# An Acidic Corner Beside a Greasy Strand: Refining a Nanobody Interface

An aspartate just past the end of a hydrophobic strand gave this site its character: a negative charge beside greasy side chains. The target was the Activator of Hsp90 ATPase homolog 1-like protein from Bacteroidota, and the binder was a nanobody. None of what follows has been tested at the bench; the structures and the affinity effects alike are predictions from computational models.

Target sequence: MADIKKKVIVDTDSEKTFRVFLQDLGNWWPKAYTWSQDQLVALKVNPIVNGFFTEIGPYGFQSDWGRITKIDDNSITFYWQIGPSRAPEPNPERASEVEISFNNENGYTKILLEHRNFSKHGTEGDTYEEMMASSEGWDYILATFVEYLLTKAP

Starting nanobody: QVQLQESGGGLVQAGGSLRLSCAASGRVVSLLPLGWFRQAPGKEREFVAAISSDGDSTKYVDSVKGRFTISRDNSKNTVYLEMNSLKPEDTAVYYCGAPVVENEDGSFNFIFNYWGQGTQVTVSS

Structure prediction before any mutation:
């Protein structure tokens, strides 16, 4: 089972790129790629080890996307606790893992994304990996981030 | 931001040759792979050829292999498509593009990419 490995190059310094990625998550993440859709209230990140990515939606809806396992000045690693059926997965033994790094390259940023351990999601892990690797998965999500980042001052 | 401008299209007889150019600008453009796509009337845009950022790797759709050559000159931020043995089915608007997102192996899906405005190639029989 292959891991997903994606690269994005942006003409923004790495500290700003990482900060915008996390702090503005609810502004740039595609709403169609949330449980709450058009009724999304917020996406929050508690940027510490064992902090969570959390979706806040209508009528008091609140659900975690995953728990942070590592974070430093230029990278974040977290469990992807959303199963193949798009249901929350509270058991981290059944979660895949995402690592994103923001690497300085002469004043621009190379973003590297790795999404691994899809077999942990069970028998549909291969199909889930194929969807997330496709043009409709991480490619779309990351392109939306880049479009948002371009609206920010240099 | 990456900006792309195609040129070199025109009318040519079957069996003839044409060279397309794509002038690229932007601080990071030399770090990106670049590609050519084409769209005939009423059809989906299709991949033609791509070249890696360093110029060492190329890829072609089967229908153009042996007839078309992609190359790049990073000192001029320009990509070329040399088209030989042209056929009427090569008639299309040709677009230059660059990806936003790449796979580790340098391949990419062309979604939310930077595109030029296109240049018309017409091959008469």
């Amino acid at each position: 089972m292959a891991d997903i490995k994606k690269k994005v190059i942006v003409d923004t310094d790495s500290e700003k790129t990482f900060r915008v990625f996390l702090q503005d998550l609810g502004n740039w993440w595609p709403k169609a790629y949330t449980w709450s859709q058009d009724q999304l209230v917020a996406l929050k990140v508690n940027p510490i080890v064992n902090g969570f990515f959390t979706e806040i939606g209508p009528y008091g809806f609140q659900s975690d996307w995953g728990r942070i396992t590592k974070i430093d000045d230029n990278s974040i690693t977290f469990y992807w606790q959303i199963g193949p059926s798009r249901a929350p997965e509270p058991n981290p033994e059944r979660a895949s893992e995402v690592e994103i790094s923001f690497n300085n390259e002469n004043g621009y940023t190379k973003i590297l994304l790795e999404h691994r351990n899809f077999s942990k999601h069970g028998t549909e892990g291969d199909t889930y990996e194929e969807m997330m690797a496709s043009s409709e998965g991480w490619d779309y999500i990351l392109a939306t981030f880049v479009e948002y980042l371009l609206t920010k001052a240099p | 931001q990456v900006q792309l401008q195609e040129s070199g299209g025109g009318l040519v007889q079957a069996g003839g040759s044409l060279r397309l150019s794509c002038a690229a600008s932007g601080r990071v453009v030399s770090l990106l792979p670049l590609g050519w796509f084409r769209q005939a009337p009423g059809k989906e845009r299709e991949f033609v050829a791509a070249i890696s950022s360093d110029g060492d790797s190329t890829k072609y759709v089967d229908s153009v292999k042996g007839r078309f050559t992609i190359s790049r000159d990073n000192s001029k931020n320009t990509v070329y498509l040399e088209m030989n043995s042209l056929k009427p089915e090569d008639t299309a608007v040709y677009y230059c593009g660059a990806p936003v997102v790449e796979n580790e192996d340098g391949s990419f899906n062309f979604i939310f990419n930077y595109w030029g405005q296109g240049t018309q190639v017409t091959v008469s029989s």

Residues are numbered sequentially along each chain. The aspartate was the target's D11, which follows strand residues K5 to V10. Nearby lay the loop residues N106 and G107, and across the site ran a helix including D139, A143, V146, E147 and L150. In the starting model, the binder's CDR1 covered I9, D11 and Y108, while its CDR3 ran along the strand and reached the helix. This design was the first baseline.

## Step 1: R27H

The first substitution replaced the arginine at CDR1 position 27 with histidine. It was expected to reduce affinity greatly. R27 had formed a salt bridge with D11 and a side-chain H-bond to the backbone of G107; with H27, the model no longer placed the binder dependably. Histidine is mostly neutral at physiological pH, so a weaker charge opposite D11 may explain the loss. The baseline was unchanged.

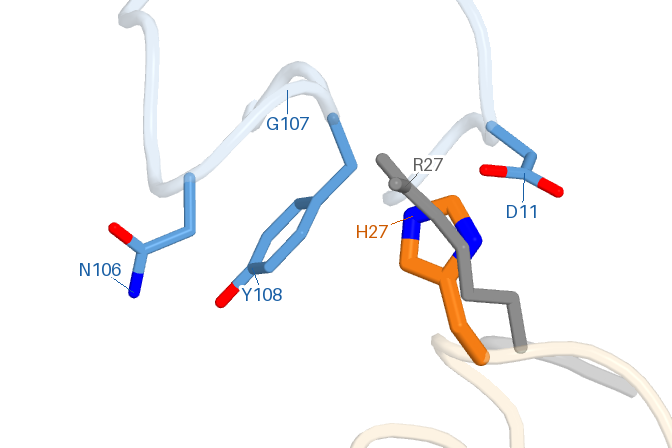
Close-up of R27H, with the old side chain in gray, the new one in orange, and the target's D11, N106, G107 and Y108 in blue. Only one of the repeated predictions is pictured each time, with dashes for its possible hydrogen bonds; the description keeps to bonds found in a majority of the models.

## Step 2: V28I + I111R

This step paired a slightly larger aliphatic residue in CDR1 with a charged one in CDR3. Together the substitutions were expected to enhance affinity, and both were carried forward. V28 had packed against I9, D11 and Y108; I28 kept those contacts and added V10. I111 had touched only S135, whereas R111 also packed against D139 and Y140, formed a salt bridge with E136, and made a side-chain H-bond to the backbone of S135. The new charge pairing probably helped, but the step could not divide the credit.

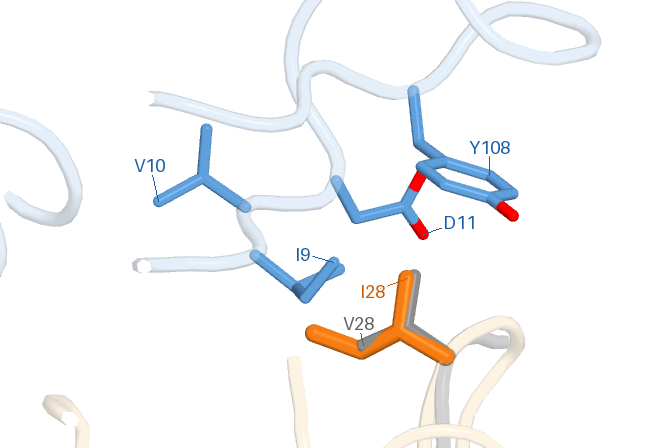
Close-up of V28I beside the target's I9, V10, D11 and Y108.

## Step 3: R27F

On the new baseline, phenylalanine replaced R27. Affinity was expected to fall greatly. R27 had held its salt bridge with D11 and an H-bond to the backbone of N106; F27 kept no lasting contact with the target, and neighboring I28 lost its packing on V10 and D11. An aromatic ring cannot replace a positive charge beside an aspartate, a likely reason for the drop. R27 stayed.

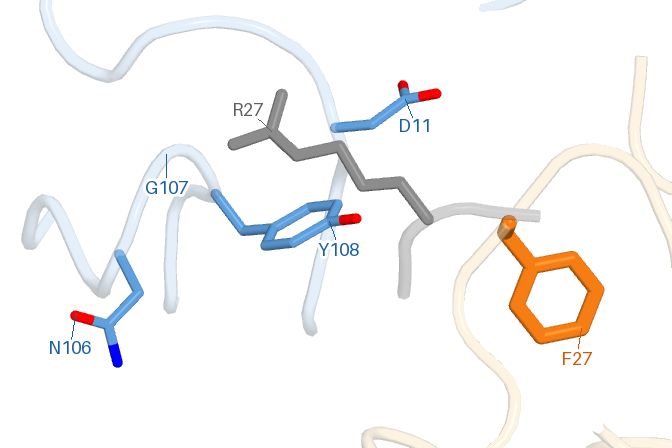
Close-up of R27F beside the target's D11, N106, G107 and Y108.

## Step 4: L31I

Here leucine gave way to its isomer isoleucine at CDR1 position 31. The change was expected to reduce affinity, though not drastically. Both side chains packed on the target's I9 and Y108, so the listed contacts did not explain the result. A difference in shape between the isomers is possible, but unproven. L31 was retained.

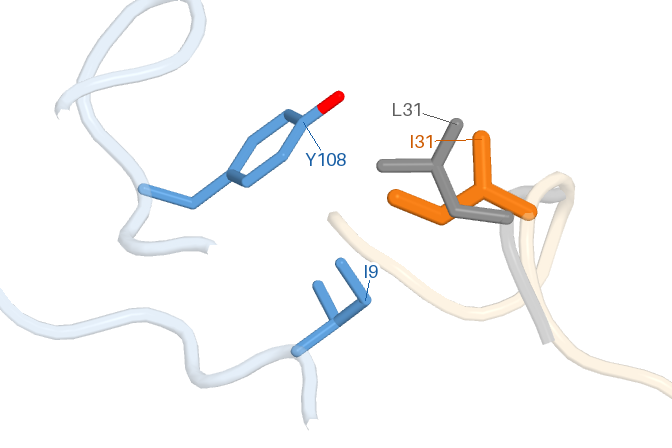
Close-up of L31I beside the target's I9 and Y108.

## Step 5: R111Y

Tyrosine was substituted for the recently introduced arginine in CDR3. The model expected reduced affinity, a plain rather than a large loss. Y111 still packed on S135, D139 and Y140, and added A143, but the salt bridge with E136 and the H-bond to the backbone of S135 disappeared. Elsewhere, E104 gained a salt bridge with K5 and Y114 packed on L150. These gains apparently did not make up for losing a positive charge near E136. The baseline kept R111.

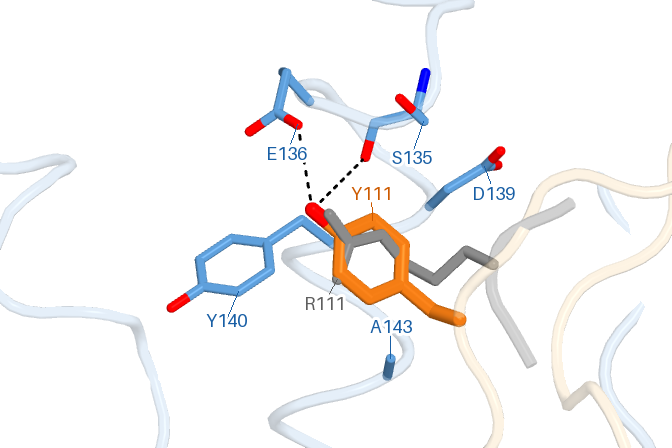
Close-up of R111Y beside the target's S135, E136, D139, Y140 and A143.

## Step 6: R27Y

Position 27 was changed again, this time to tyrosine, an aromatic residue with a polar hydroxyl. A large reduction in affinity was expected. The salt bridge with D11 and the H-bond to the backbone of N106 were gone; Y27 only grazed I9, V10, D11 and L150, and I28 lost its packing on I9. The hydroxyl is neutral, so it probably could not answer the charge of D11. The substitution was dropped.

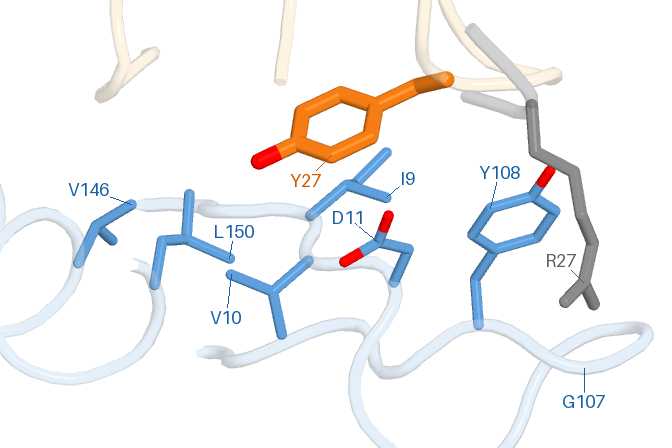
Close-up of R27Y beside the target's I9, V10, D11, G107, Y108, V146 and L150.

## Step 7: I28N + R111W

This step placed a polar asparagine in CDR1 and a bulky aromatic tryptophan in CDR3. The pair was expected to reduce affinity greatly. N28 made side-chain H-bonds to the backbone of I9 and D11, but the packing of I28 on I9, V10, D11 and Y108 was lost. W111 held no lasting contact, forfeiting the salt bridge with E136. E104 did gain a salt bridge with K5, and R27 packed on P154, but R27 lost its H-bond to N106 and V100 its packing on V146. Giving up both greasy packing and a charge pair plausibly hurt, though neither substitution could be blamed alone. The baseline stood.

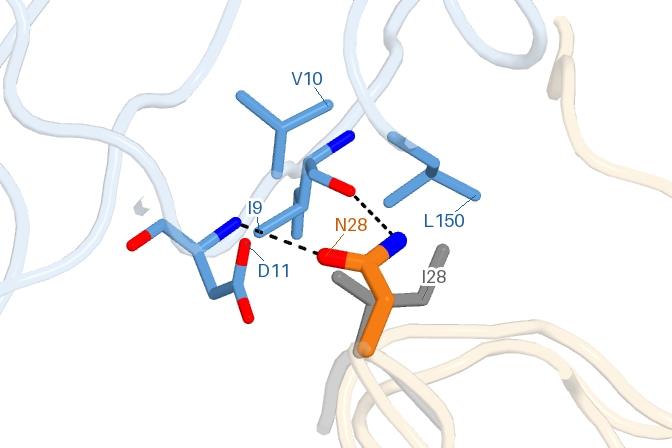
Close-up of I28N near the target's I9, V10, D11 and L150, with the old binder laid onto the new pose.

## Step 8: R27K

Lysine, another positively charged residue, replaced R27. Affinity was expected to stay about the same. K27 kept the packing and salt bridge with D11, but lost the H-bond to the backbone of N106 and the packing on G107; R111 also lost its packing on D139 and Y140. The preserved charge likely accounted for the tolerance. With no predicted gain, arginine remained in the baseline.

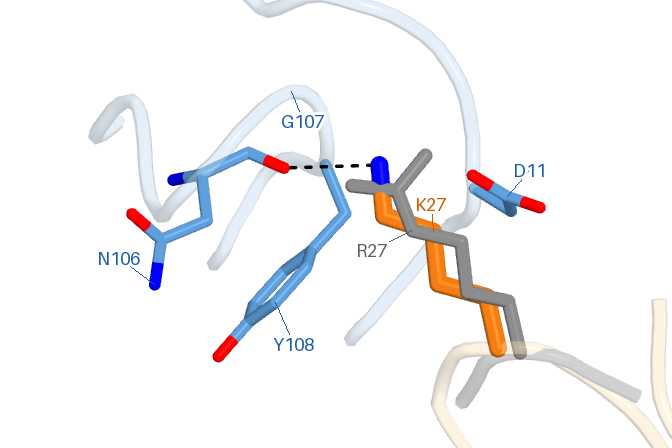
Close-up of R27K beside the target's D11, N106, G107 and Y108.

## Step 9: I28Y + E104D

One substitution put a large aromatic residue in CDR1; the other shortened an acidic side chain in CDR3. Together they were expected to reduce affinity greatly. I28 had packed on I9, V10, D11 and Y108, while E104 had paired with K5 backbone to backbone. The model of the variant was too uncertain to show what replaced those contacts. Tyrosine may have been too large for the place isoleucine filled, but the two effects could not be separated. Neither change was kept.

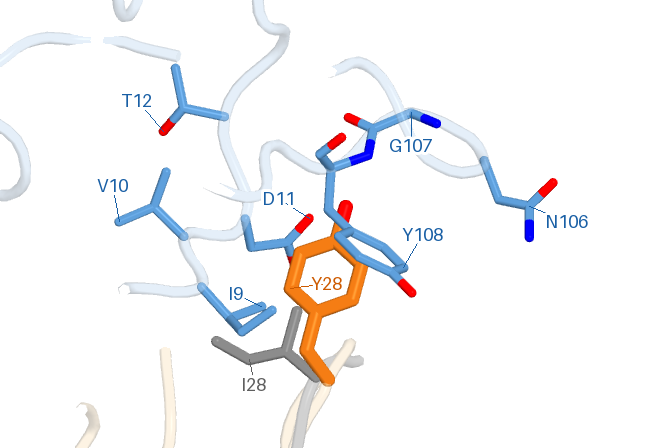
Close-up of I28Y near the target's I9, V10, D11, T12, N106, G107 and Y108, with the variant laid onto the earlier design's pose.

## Step 10: R27L

Leucine took the place of R27, offering an aliphatic chain without charge. The prediction was a large reduction in affinity. L27 still packed on D11, but the salt bridge, the H-bond to the backbone of N106 and the packing on G107 were gone. Contact with D11 without an opposite charge was apparently not enough. R27 stayed in place.

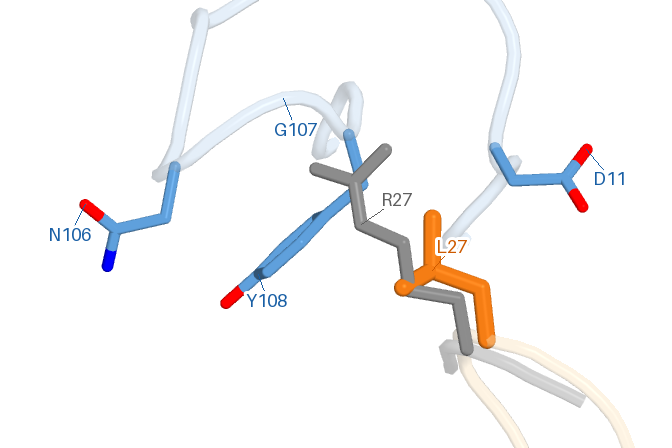
Close-up of R27L beside the target's D11, N106, G107 and Y108.

## Step 11: L32G + Y114R

Glycine replaced a CDR1 leucine, and arginine replaced a tyrosine late in CDR3. Affinity was expected to drop greatly. Neither L32 nor G32 held a lasting contact. Y114 had lightly touched V146 and L150, and R114 touched only V146. Farther away, R27 lost its H-bond to the backbone of N106, and I28 its packing on I9 and V10. Glycine's flexibility might have disturbed CDR1, but the pairing left that open. Both substitutions were discarded.

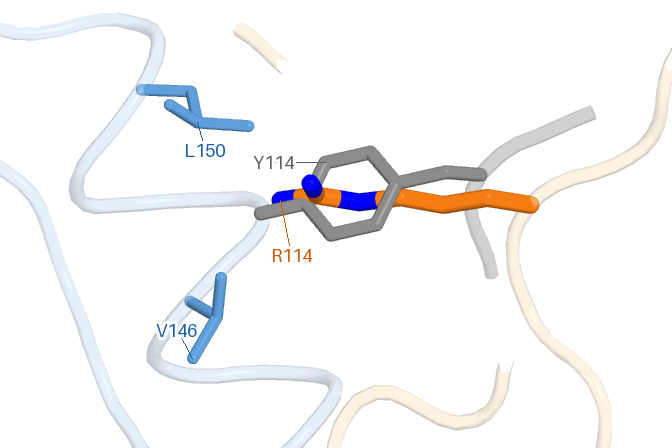
Close-up of Y114R beside the target's V146 and L150.

## Step 12: N109A

A CDR3 asparagine was trimmed to alanine. The substitution was expected to enhance affinity, and it entered the baseline. This was not obvious from position 109 itself: N109 had made an H-bond to D139, while A109 held no lasting contact. R111 also lost its packing on D139. In return, F110 packed on S134 and S135, and Q1 gained a side-chain H-bond to the backbone of I9. Those gains may have outweighed the loss, but the contacts did not settle the cause.

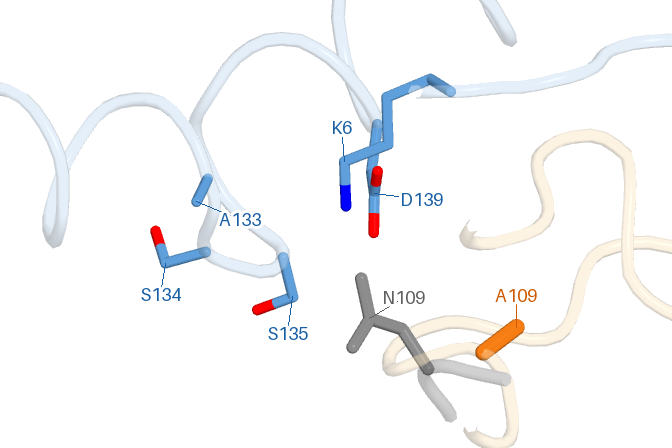
Close-up of N109A beside the target's K6, A133, S134, S135 and D139.

## Step 13: I28T + E102D

Threonine replaced I28 in CDR1, and aspartate replaced E102 in CDR3. The pair was expected to reduce affinity greatly. I28 had packed on I9, D11 and Y108, and E102 had paired with K7 backbone to backbone; the variant's placement was too unsure to trace either. Threonine is smaller and more polar than isoleucine, which may suit the greasy strand less well, but E102D could have contributed. The baseline was unchanged.

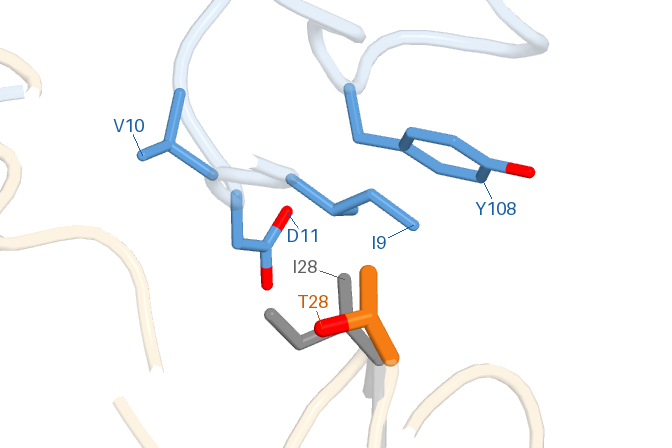
Close-up of I28T near the target's I9, V10, D11 and Y108, with the variant laid onto the earlier design's pose.

## Step 14: L31D + Y114I

An acidic residue replaced L31, while isoleucine replaced Y114. A large reduction in affinity was expected. L31 had packed on I9 and Y108, and Y114 had lightly touched V146 and L150; the model gave no reliable arrangement for the variant. A charged aspartate is poorly suited to packing on isoleucine, a likely contributor, although Y114I was never tested apart from it. Both original residues stayed.

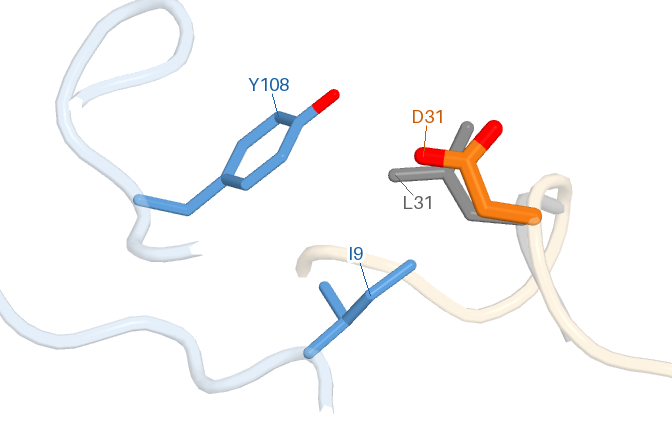
Close-up of L31D near the target's I9 and Y108, with the variant laid onto the earlier design's pose.

## Step 15: N103G + N113A

Two CDR3 asparagines were cut back, one to glycine and one to alanine. Together the changes were expected to reduce affinity greatly. N103 had made an H-bond to K6; G103 merely brushed K5 and K6. N113 had lightly touched A143, and A113 held nothing. E102 gained a salt bridge with K7, A109 packed on D139 and Y114 on L150, but Q1 lost its contacts with I9, D11 and L150. Glycine has no side chain to replace the polar contact at K6, a possible reason, though not an isolated one. The step was not carried forward.

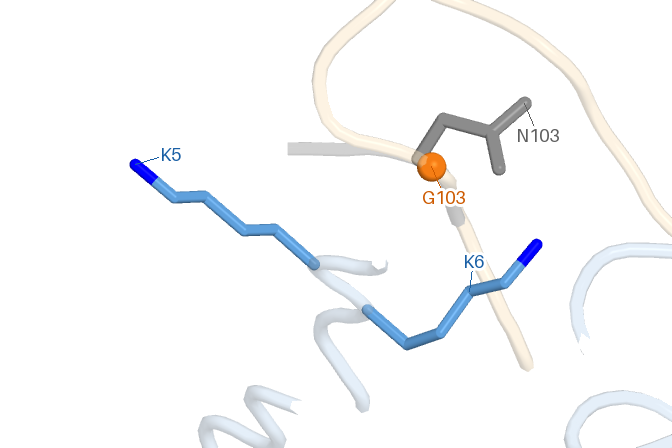
Close-up of N103G beside the target's K5 and K6.

## Step 16: V100Y + F112Y

Two tyrosines entered CDR3, one replacing a small aliphatic residue and the other a phenylalanine. The pair was expected to enhance affinity and became part of the baseline. V100 had packed on A143 and V146; Y100 kept both, reached E147 and L150, and made an H-bond to E147. Position 112 held no lasting contact before or after. V101 also gained packing on A143 and R111 on D139, while Q1 lost its H-bond to I9. Tyrosine's greater size and its hydroxyl plausibly helped at position 100, but the paired change did not prove it.

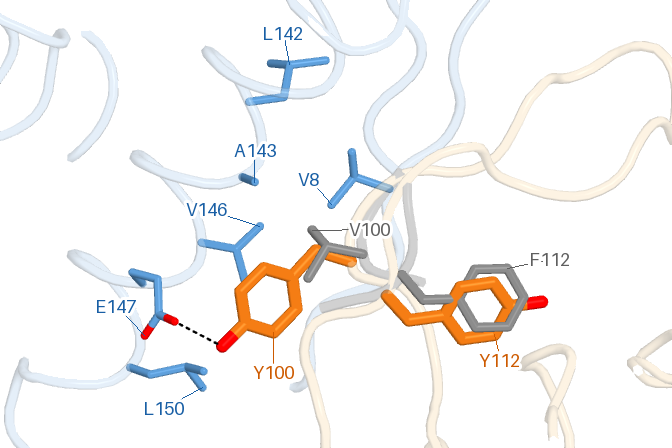
Close-up of V100Y and F112Y near the target's V8, L142, A143, V146, E147 and L150.

## Step 17: R27Y + N103G

Two substitutions seen earlier in other settings were now combined. Affinity was expected to fall greatly. The baseline's R27 had its salt bridge with D11 and H-bonds to the backbone of N106 and G107, and N103 had its H-bond to K6; the variant could not be placed with confidence. Loss of the charge opposite D11 would fit the result, since R27Y alone had carried a large predicted penalty. The added effect of N103G remained unknown. Neither was adopted.

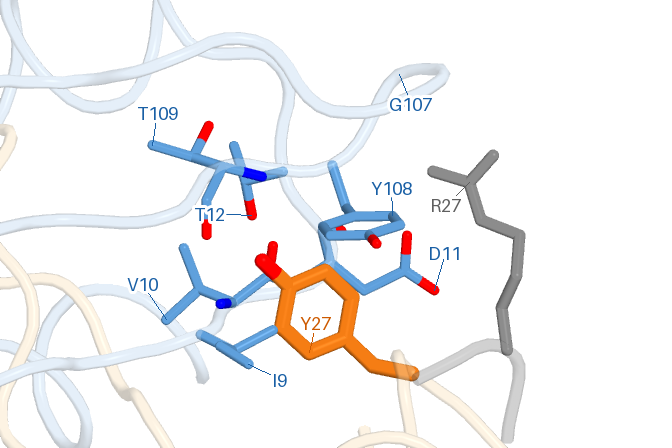
Close-up of R27Y near the target's I9, V10, D11, T12, G107, Y108 and T109, with the variant laid onto the earlier design's pose.

## Step 18: Y100L

Leucine replaced the tyrosine at position 100, leaving Y112 untouched. This single substitution was expected to reduce affinity greatly. L100 still packed on A143 and V146, but lost the packing on E147 and L150 and the H-bond to E147. Leucine is smaller than tyrosine and has no polar group, which probably explains the loss. Y100 was retained.

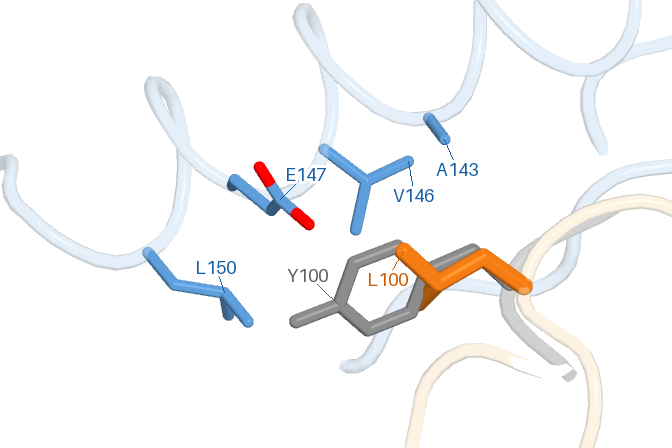
Close-up of Y100L beside the target's A143, V146, E147 and L150.

## The Final Design

The last baseline was the best design overall, carrying V28I, V100Y, N109A, I111R and F112Y. Its affinity was predicted to be far better than that of the starting nanobody.

Final nanobody: QVQLQESGGGLVQAGGSLRLSCAASGRIVSLLPLGWFRQAPGKEREFVAAISSDGDSTKYVDSVKGRFTISRDNSKNTVYLEMNSLKPEDTAVYYCGAPYVENEDGSFAFRYNYWGQGTQVTVSS

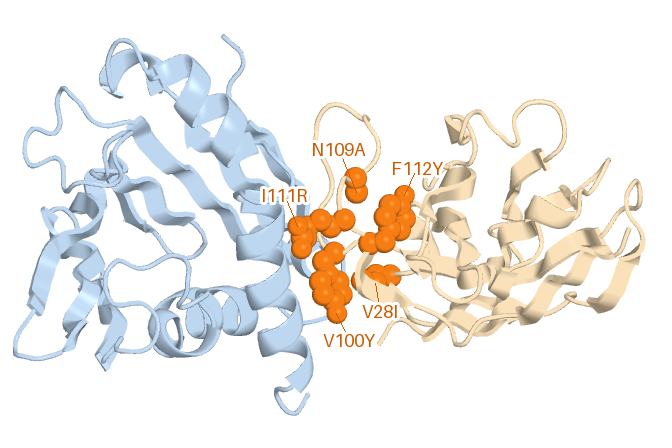
The whole final complex, with the target in pale blue, the binder in pale orange, and the side chains that differ from the start as orange spheres.

## What This Target Wants from a Binder

The predictions favored a positive charge at position 27, opposite D11. Arginine and lysine were about equal, while histidine, phenylalanine, tyrosine and leucine all carried large predicted penalties. Position 28 appeared to want a compact aliphatic side chain against I9, V10 and Y108; isoleucine arrived in a favorable pair, and asparagine, tyrosine and threonine in unfavorable ones, so that lesson is suggestive. At position 31, leucine was favored over isoleucine, and aspartate fared badly alongside another change.

On the helix side, position 100 favored tyrosine, which combined packing on A143, V146 and L150 with a polar contact to E147; leucine alone was much worse. Position 111 favored arginine near E136 over tyrosine, and tryptophan did poorly in a pair. At position 109, alanine was favored over asparagine for reasons the contacts left unclear.

Between these anchors, E102 and E104 paired with the backbone of K7 and K5, and N103 reached K6. Keeping them is the cautious choice, since their replacements appeared only in combinations with large predicted losses. The same caution applies to L32 and Y114, while the separate value of F112Y remains unknown. Above all, the predictions advise against leaving D11 without a positive partner or placing polar groups where CDR1 packs on the greasy strand.